Researcher: The target is an ImmA/IrrE family metallo-endopeptidase from Gardnerella, possibly one domain of it. Target sequence: MTLNDLYQEAAKQNITIRERNLPDGYYGIYYHPKRLIVLDEGLLEYQQKCALCHELVHAYYGDDGCFISTKAEIRARKVTALRLISLEDYKALEKIYSNMDYLIACELGVTLEILQDYKRYYLENLFCESTCYKPV
The binder is a nanobody, numbered straight along the chain shown rather than by an antibody scheme. Starting sequence: EVQLAESGGGLVEPGGSLRLSCAASGRAVSKLAMGWGRQAPGKQRELVATILTFGVIAYVDSVKGRFTISRDNAKNTVYLQMNSLKPEDTAVYYCNAVDLRPGRPASLSWGQGTQVTVSS
How does this starting design sit?

Modeller: It covers two target helices and the loop between them. No laboratory measurements were used here; structures and binding effects alike are computational predictions. In the model, the target offers an oily strip, with Leu93, Ile96, Tyr97, Leu103 and Cys106, edged by acidic Glu88, Asp89 and Glu107. The binder's CDR3 lays Val98, Leu100 and Leu108 along the first helix. Its CDR2 brings Leu52, Val56 and Ala58 to the second, while Thr53 hydrogen-bonds to the target's Glu107. Ala33 in CDR1 rests against Glu107 too, and framework Leu47 reaches Ile96, Tyr97 and Met100.

Researcher: Take CDR3 first. What does the candidate L100N/P105N do, with two asparagines replacing a leucine and a proline?

Modeller: It is expected to hurt badly, so the parent sequence stays as it is. In the parent sequence, Leu100 lies against the target's Asp89 and Leu93, while Pro105 only grazes Glu88. With both asparagines in, the model gives no trustworthy placement, so the new contacts can't be read. Polar Asn100 is probably a poor partner for oily Leu93, but the pair was tested together and the blame can't be divided.

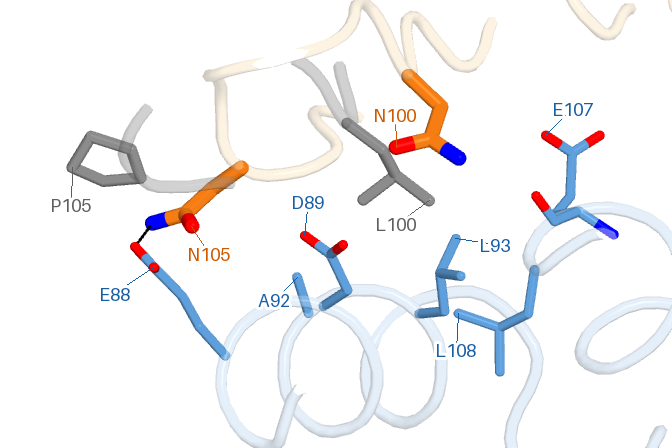
Close-up of L100N/P105N near target residues Glu88, Asp89, Leu93 and Glu107, with the old side chains gray, the new ones orange and the target's residues blue. Here and below, any dashes link polar atoms that lie close in one sampled model; the text counts only contacts that most of the models share.

Researcher: Now CDR2. What if L52G strips the side chain from Leu52?

Modeller: Computed binding goes down, plainly though not drastically, and the swap is dropped. Leu52 spans the target's Tyr97, Leu103 and Glu107; Gly52 only brushes Tyr97 and Glu107, and the binder's Leu47 also lets go of Tyr97. The likely reason is simple: glycine has no side chain to fill that oily space.

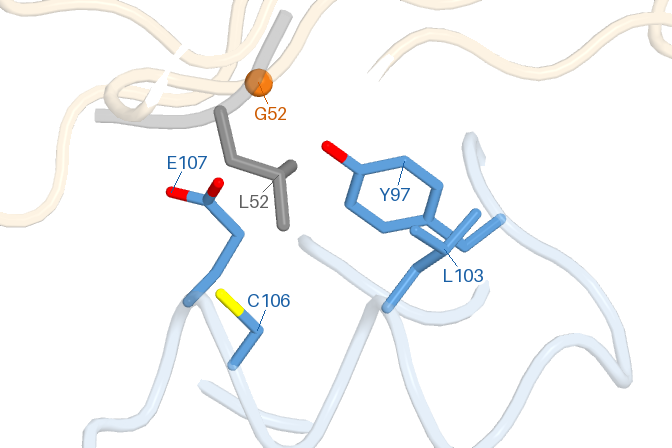
Close-up of L52G beside target residues Tyr97, Leu103, Cys106 and Glu107.

Researcher: Back to position 100, this time alone. Does L100Y, an aromatic in place of the leucine, fare differently from asparagine?

Modeller: No, it too is expected to hurt badly, and Leu100 remains. The leucine's contacts are again with the target's Asp89 and Leu93, and the tyrosine variant has no reliable modelled pose to compare. Tyrosine is larger and carries a polar hydroxyl, so this site may want something both oily and no bigger than leucine.

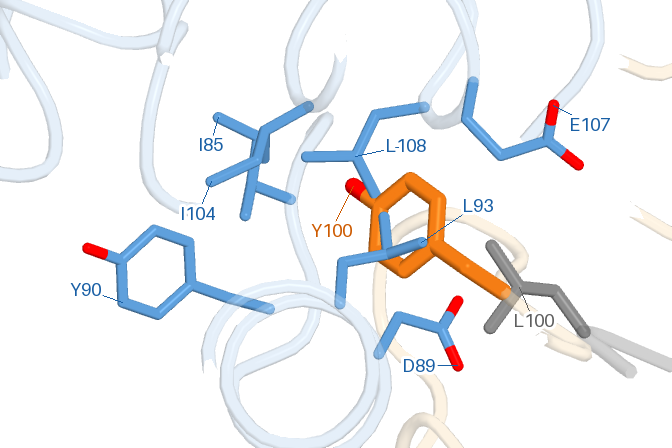
Close-up of L100Y, laid onto the earlier design's pose, near target residues Asp89, Leu93 and Glu107.

Researcher: And V98D/A106P, which puts an acid at one CDR3 position and a proline at another?

Modeller: Computed binding falls steeply, and neither swap is kept. Val98 sits against the target's Leu93 and Ile96, and Ala106 skims Glu88, Asp89 and Ala92. The variant's pose is too uncertain to read. A charged aspartate facing oily Leu93 and Ile96 is a plausible culprit, but the proline came with it and could share the fault.

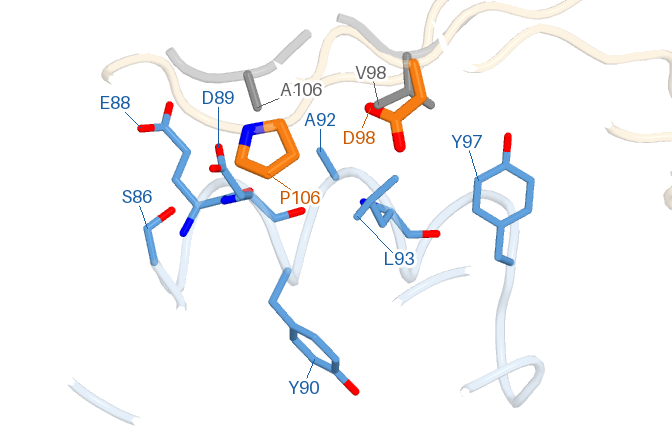
Close-up of V98D/A106P, laid onto the earlier design's pose, near target residues Glu88, Asp89, Ala92 and Leu93.

Researcher: Two CDR3 prolines become glycines in P102G/P105G. What does that do?

Modeller: This candidate is expected to help, and both glycines enter the parent sequence. The contacts don't explain why. Residue 102 has no steady contact before or after, residue 105 merely skims the target's Glu88 either way, and Val56 actually loses its contact with Cys106. Glycine is more flexible than proline, so the loop may settle more easily, but that is a guess, and the two swaps aren't separated.

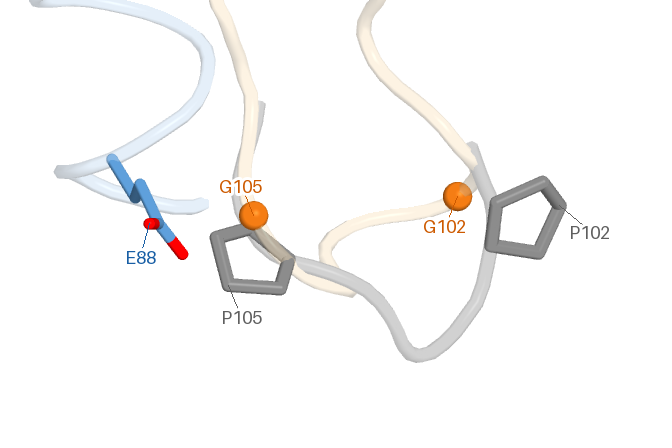
Close-up of P102G/P105G near target residue Glu88.

Researcher: On that new parent sequence, what about N96Y/V98I, which adds an aromatic ring and a slightly larger aliphatic?

Modeller: Computed binding goes up again, and both swaps are carried forward. Asn96 touches only the target's Ile96; Tyr96 covers Ile96 and Tyr97 and hydrogen-bonds to Tyr97. Val98 rests on Leu93 alone, whereas Ile98 reaches Ala92, Leu93, Ile96 and Tyr97. Gly105 also gains a backbone hydrogen bond to Glu88. The larger side chains probably cover more of the oily strip, though the gain belongs to the pair.

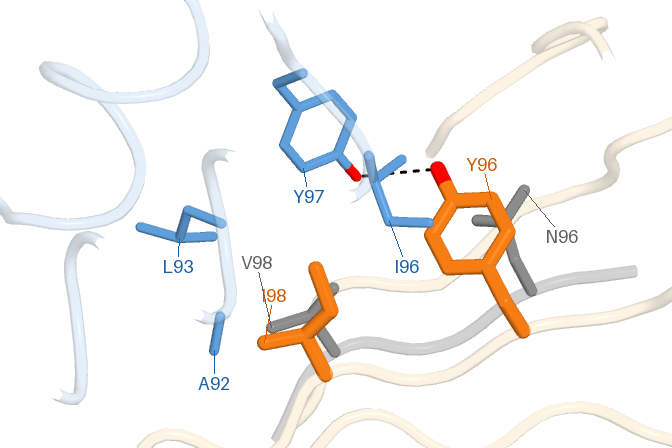
Close-up of N96Y/V98I against target residues Ala92, Leu93, Ile96 and Tyr97.

Researcher: In CDR2, F54D trades a big aromatic for a small acid. Does binding shift?

Modeller: It hardly moves, so Phe54 stays for now. The phenylalanine only skims the target's Cys106 and Glu107, and Asp54 only skims Cys106. With so little contact at stake, there is probably little to lose.

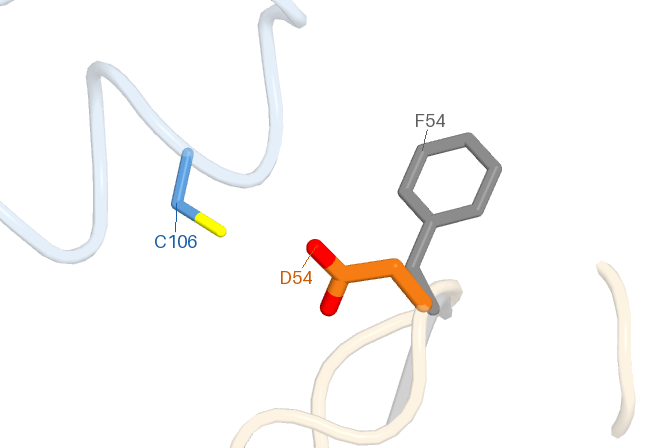
Close-up of F54D near target residue Cys106.

Researcher: Could an aromatic do more than glycine at position 105, as in G105Y?

Modeller: The two come out about level, and Gly105 is retained. Its backbone hydrogen bond to the target's Glu88 disappears, and Tyr105 only grazes that same residue. The added ring finds no firm partner in the model, which may be why its size brings no benefit.

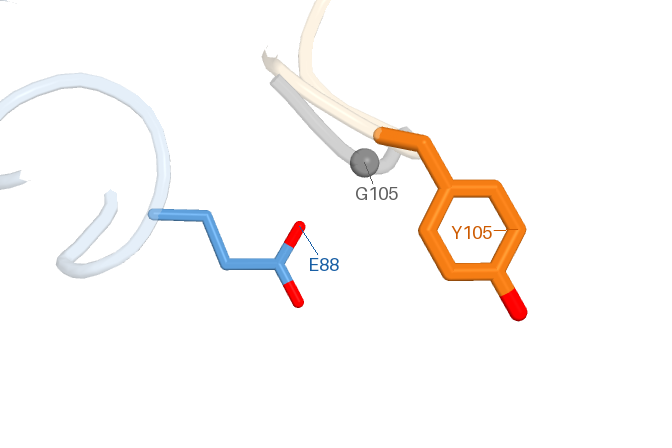
Close-up of G105Y near target residue Glu88.

Researcher: Next is T50K/L108I: a lysine in CDR2, and in CDR3 an isoleucine for a leucine.

Modeller: That combination is expected to hurt severely, so the parent sequence is unchanged. Thr50 touches and hydrogen-bonds to the target's Tyr97, and Leu108 lies against Lys95 and Ile96. No dependable pose emerges for the variant. Lysine's length and charge may suit Thr50's place poorly, but the isoleucine, though just as oily as leucine, can't be cleared.

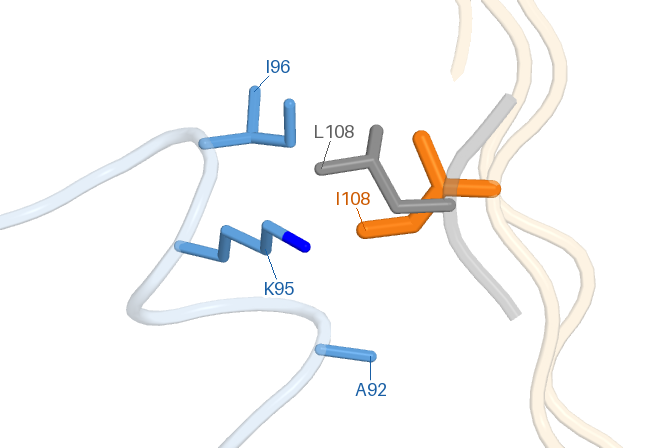
Close-up of L108I near target residues Ala92, Lys95 and Ile96.

Researcher: What happens with G103V, a small oily side chain on a CDR3 glycine?

Modeller: Computed binding is essentially unchanged, and the glycine stays. Gly103 skims the target's Ser86, Glu88 and Asp89, while Val103 has no steady contact. Around it, Arg101 gains a salt bridge with Asp89, and a backbone hydrogen bond to Glu88 passes from Gly105 to Ala106. These gains and losses may roughly cancel.

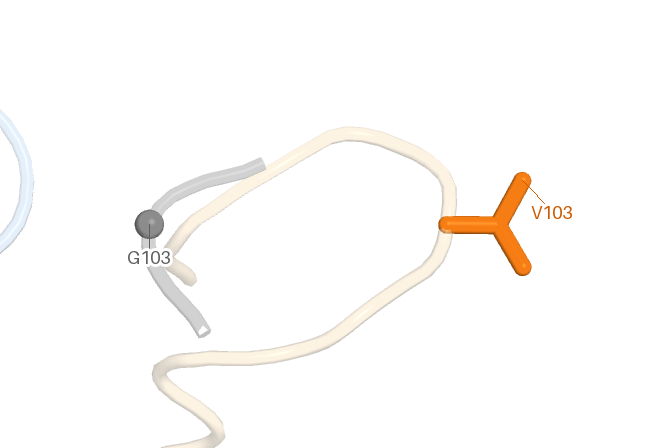
Close-up of G103V, with the old binder laid onto the new pose and no target residue near enough to be drawn.

Researcher: A33V/T53Y enlarges one residue in CDR1 and one in CDR2. How does it do?

Modeller: Badly: computed binding drops a long way, and both original residues remain. Ala33 sits against the target's Glu107, to which Thr53 hydrogen-bonds through both its backbone and its side chain. The variant has no pose worth interpreting. Extra bulk on both sides of Glu107 may crowd it, but the test can't say which swap matters more.

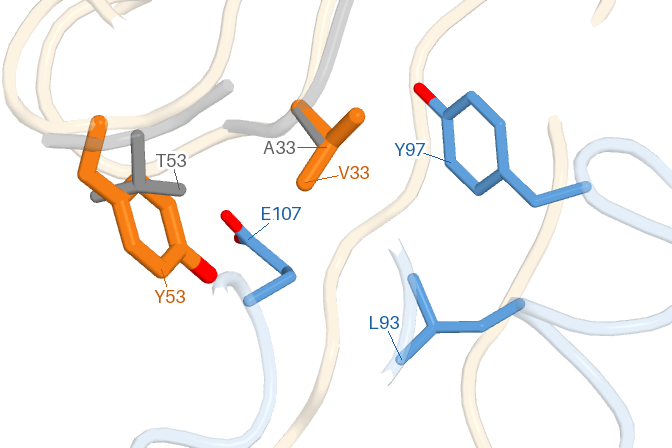
Close-up of A33V/T53Y, laid onto the earlier design's pose, near target residues Leu93, Tyr97 and Glu107.

Researcher: Position 54 again, now with serine: F54S. Is it like the aspartate?

Modeller: Not quite: this one is expected to help, and Ser54 joins the parent sequence. Ser54 itself only skims the target's Cys106 and Glu107, just as Phe54 does. The change shows in its neighbours, as Leu52 and Val56 now rest on Cys106 and Thr53 sits more closely on Glu107, though Gly105 loses its backbone hydrogen bond to Glu88. A small side chain may let CDR2 settle closer, and serine, unlike aspartate, brings no negative charge near acidic Glu107.

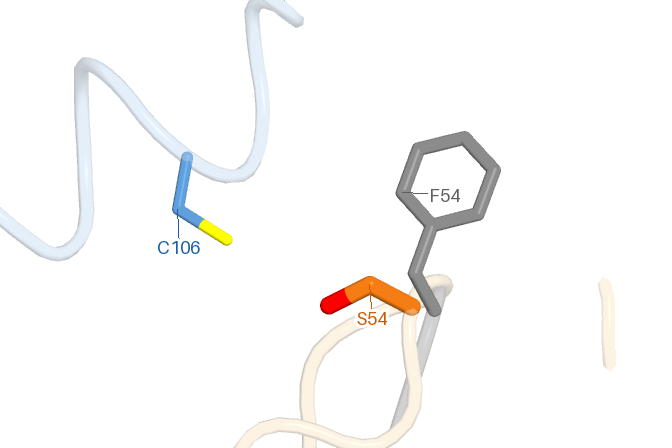
Close-up of F54S near target residue Cys106.

Researcher: Does A33I, tested alone, say more about that CDR1 position?

Modeller: It does: the swap is expected to hurt badly, so Ala33 stays. Ile33 actually touches more, meeting the target's Tyr97 as well as Glu107. But Leu52 loses both of those residues, and Ile98 loses Tyr97. The bulkier side chain probably displaces neighbours that were better placed.

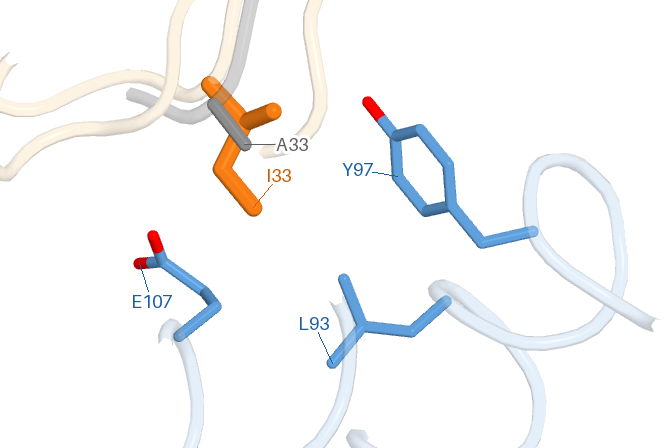
Close-up of A33I near target residues Leu93, Tyr97 and Glu107.

Researcher: L52G returns with a partner, as L52G/Y96L. What is the result?

Modeller: Computed binding falls heavily, and both residues are kept. Leu52 touches the target's Tyr97, Leu103, Cys106 and Glu107; Gly52 only skims Glu107. Leu96 holds on to Ile96 but gives up Tyr97 and its hydrogen bond. Leu47 shifts from Tyr97 and Met100 to Ile96, Thr53 loosens from Glu107, and Ala106 gains contact with Glu88. Losing side-chain bulk at 52 and a polar hydroxyl at 96 probably both cost something, in unknown shares.

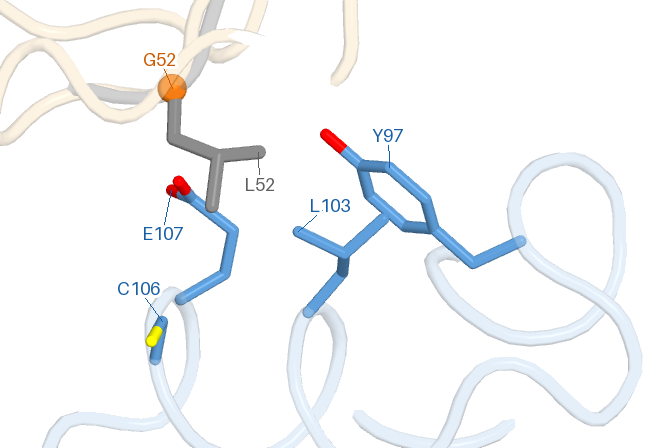
Close-up of L52G near target residues Tyr97, Leu103, Cys106 and Glu107.

Researcher: And two aromatics at once, L32Y/L108W?

Modeller: Expect a large loss here, with the parent sequence untouched. Leu32 merely skims the target's Glu107, while Leu108 lies firmly on Lys95 and Ile96. The variant's pose can't be trusted. Tryptophan may be too bulky for Leu108's place, though the tyrosine at 32 isn't excluded as a cause.

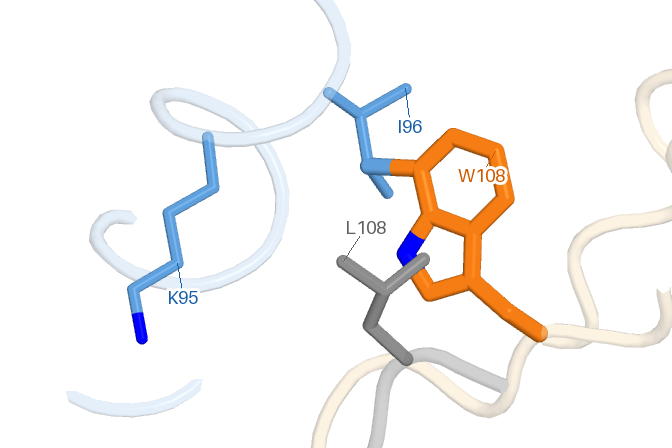
Close-up of L108W near target residues Lys95 and Ile96.

Researcher: How about V56Q/G103L, a polar residue in CDR2 with an oily one in CDR3?

Modeller: The prediction barely changes, so neither swap is adopted. Gln56 keeps the target's Cys106 and adds Tyr102. Leu103 has no steady contact, and Gly103's backbone hydrogen bond to Asp89 is lost, while Arg101 gains a salt bridge with Asp89 and Ala106 settles on Glu88. Gains and losses again seem to offset each other.

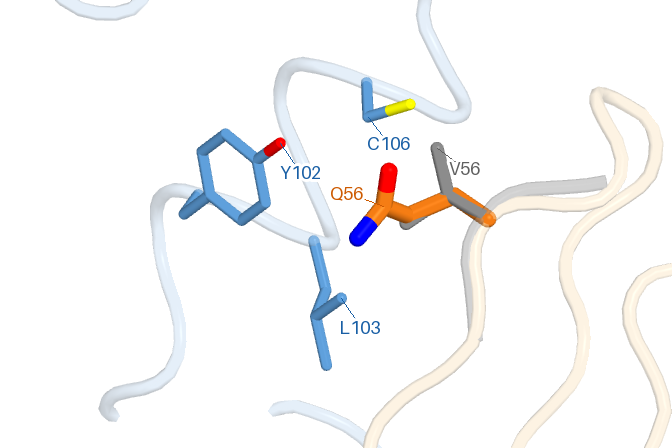
Close-up of V56Q near target residues Tyr102, Leu103 and Cys106.

Researcher: Then S54N/G103F: a larger polar side chain in CDR2 and an aromatic in CDR3?

Modeller: Binding is predicted to stay about where it is, and the parent sequence stands. Asn54 skims only the target's Cys106, where Ser54 also reaches Glu107. Phe103 finds no steady partner and the backbone hydrogen bond to Asp89 goes, but Ala106 now touches Glu88 and hydrogen-bonds to it through its backbone. Neither new side chain makes a firm contact, which may be why little changes.

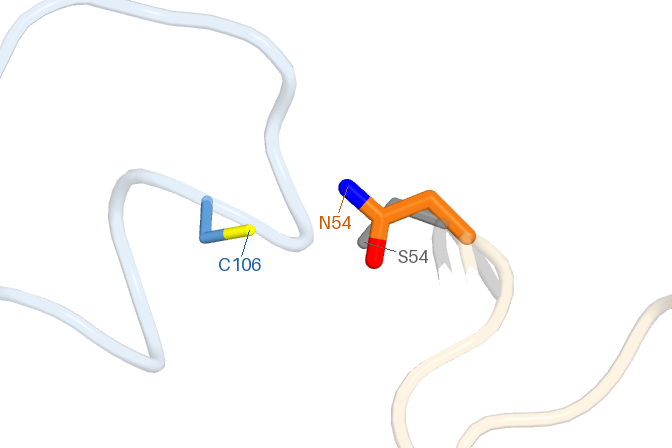
Close-up of S54N near target residue Cys106.

Researcher: Which design comes out on top?

Modeller: The parent sequence carrying P102G/P105G, N96Y/V98I and F54S. Its computed binding is far better than the starting design's, and its modelled interface is confident. Best design: EVQLAESGGGLVEPGGSLRLSCAASGRAVSKLAMGWGRQAPGKQRELVATILTSGVIAYVDSVKGRFTISRDNAKNTVYLQMNSLKPEDTAVYYCYAIDLRGGRGASLSWGQGTQVTVSS

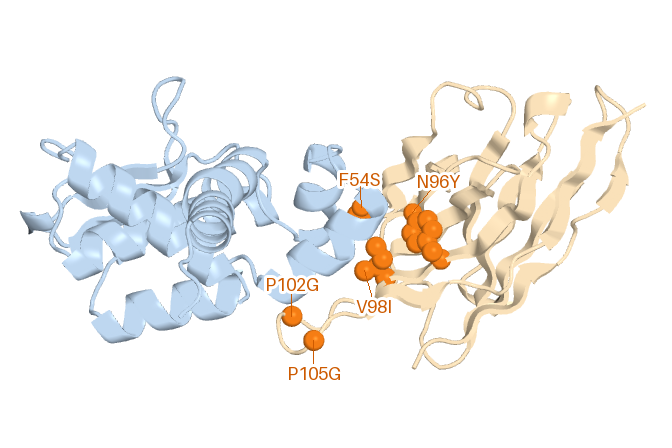
The whole final complex, with the target pale blue, the binder pale orange and the side chains that differ from the start as orange spheres.

Researcher: So what does this target want from a binder?

Modeller: The predictions favor oily side chains along the strip. Leu52 and Leu100 carry much of it: glycine at 52 hurts, and so does tyrosine at 100. Leu108 looks similar, though both of its replacements came with partners. Isoleucine at 98 and tyrosine at 96 are favored as a pair, the tyrosine adding a hydrogen bond to the target's Tyr97.

Near Glu107, small is favored. Ala33 should stay small, since isoleucine alone is costly. Thr50 and Thr53 look worth keeping for their hydrogen bonds to Tyr97 and Glu107, though neither was tested alone. At 54, serine is favored over phenylalanine, and aspartate brings no gain.

Positions 103 and 105 look forgiving: larger side chains at either leave the prediction about level, although those at 103 were partly tested with other swaps. Glycines at 102 and 105 helped together, for reasons the contacts don't show.

What to avoid is bulk at 33, lost side chains at 52 and, more tentatively, charge at 98. All of this is what the models favor; whether any of these designs really binds is still unknown.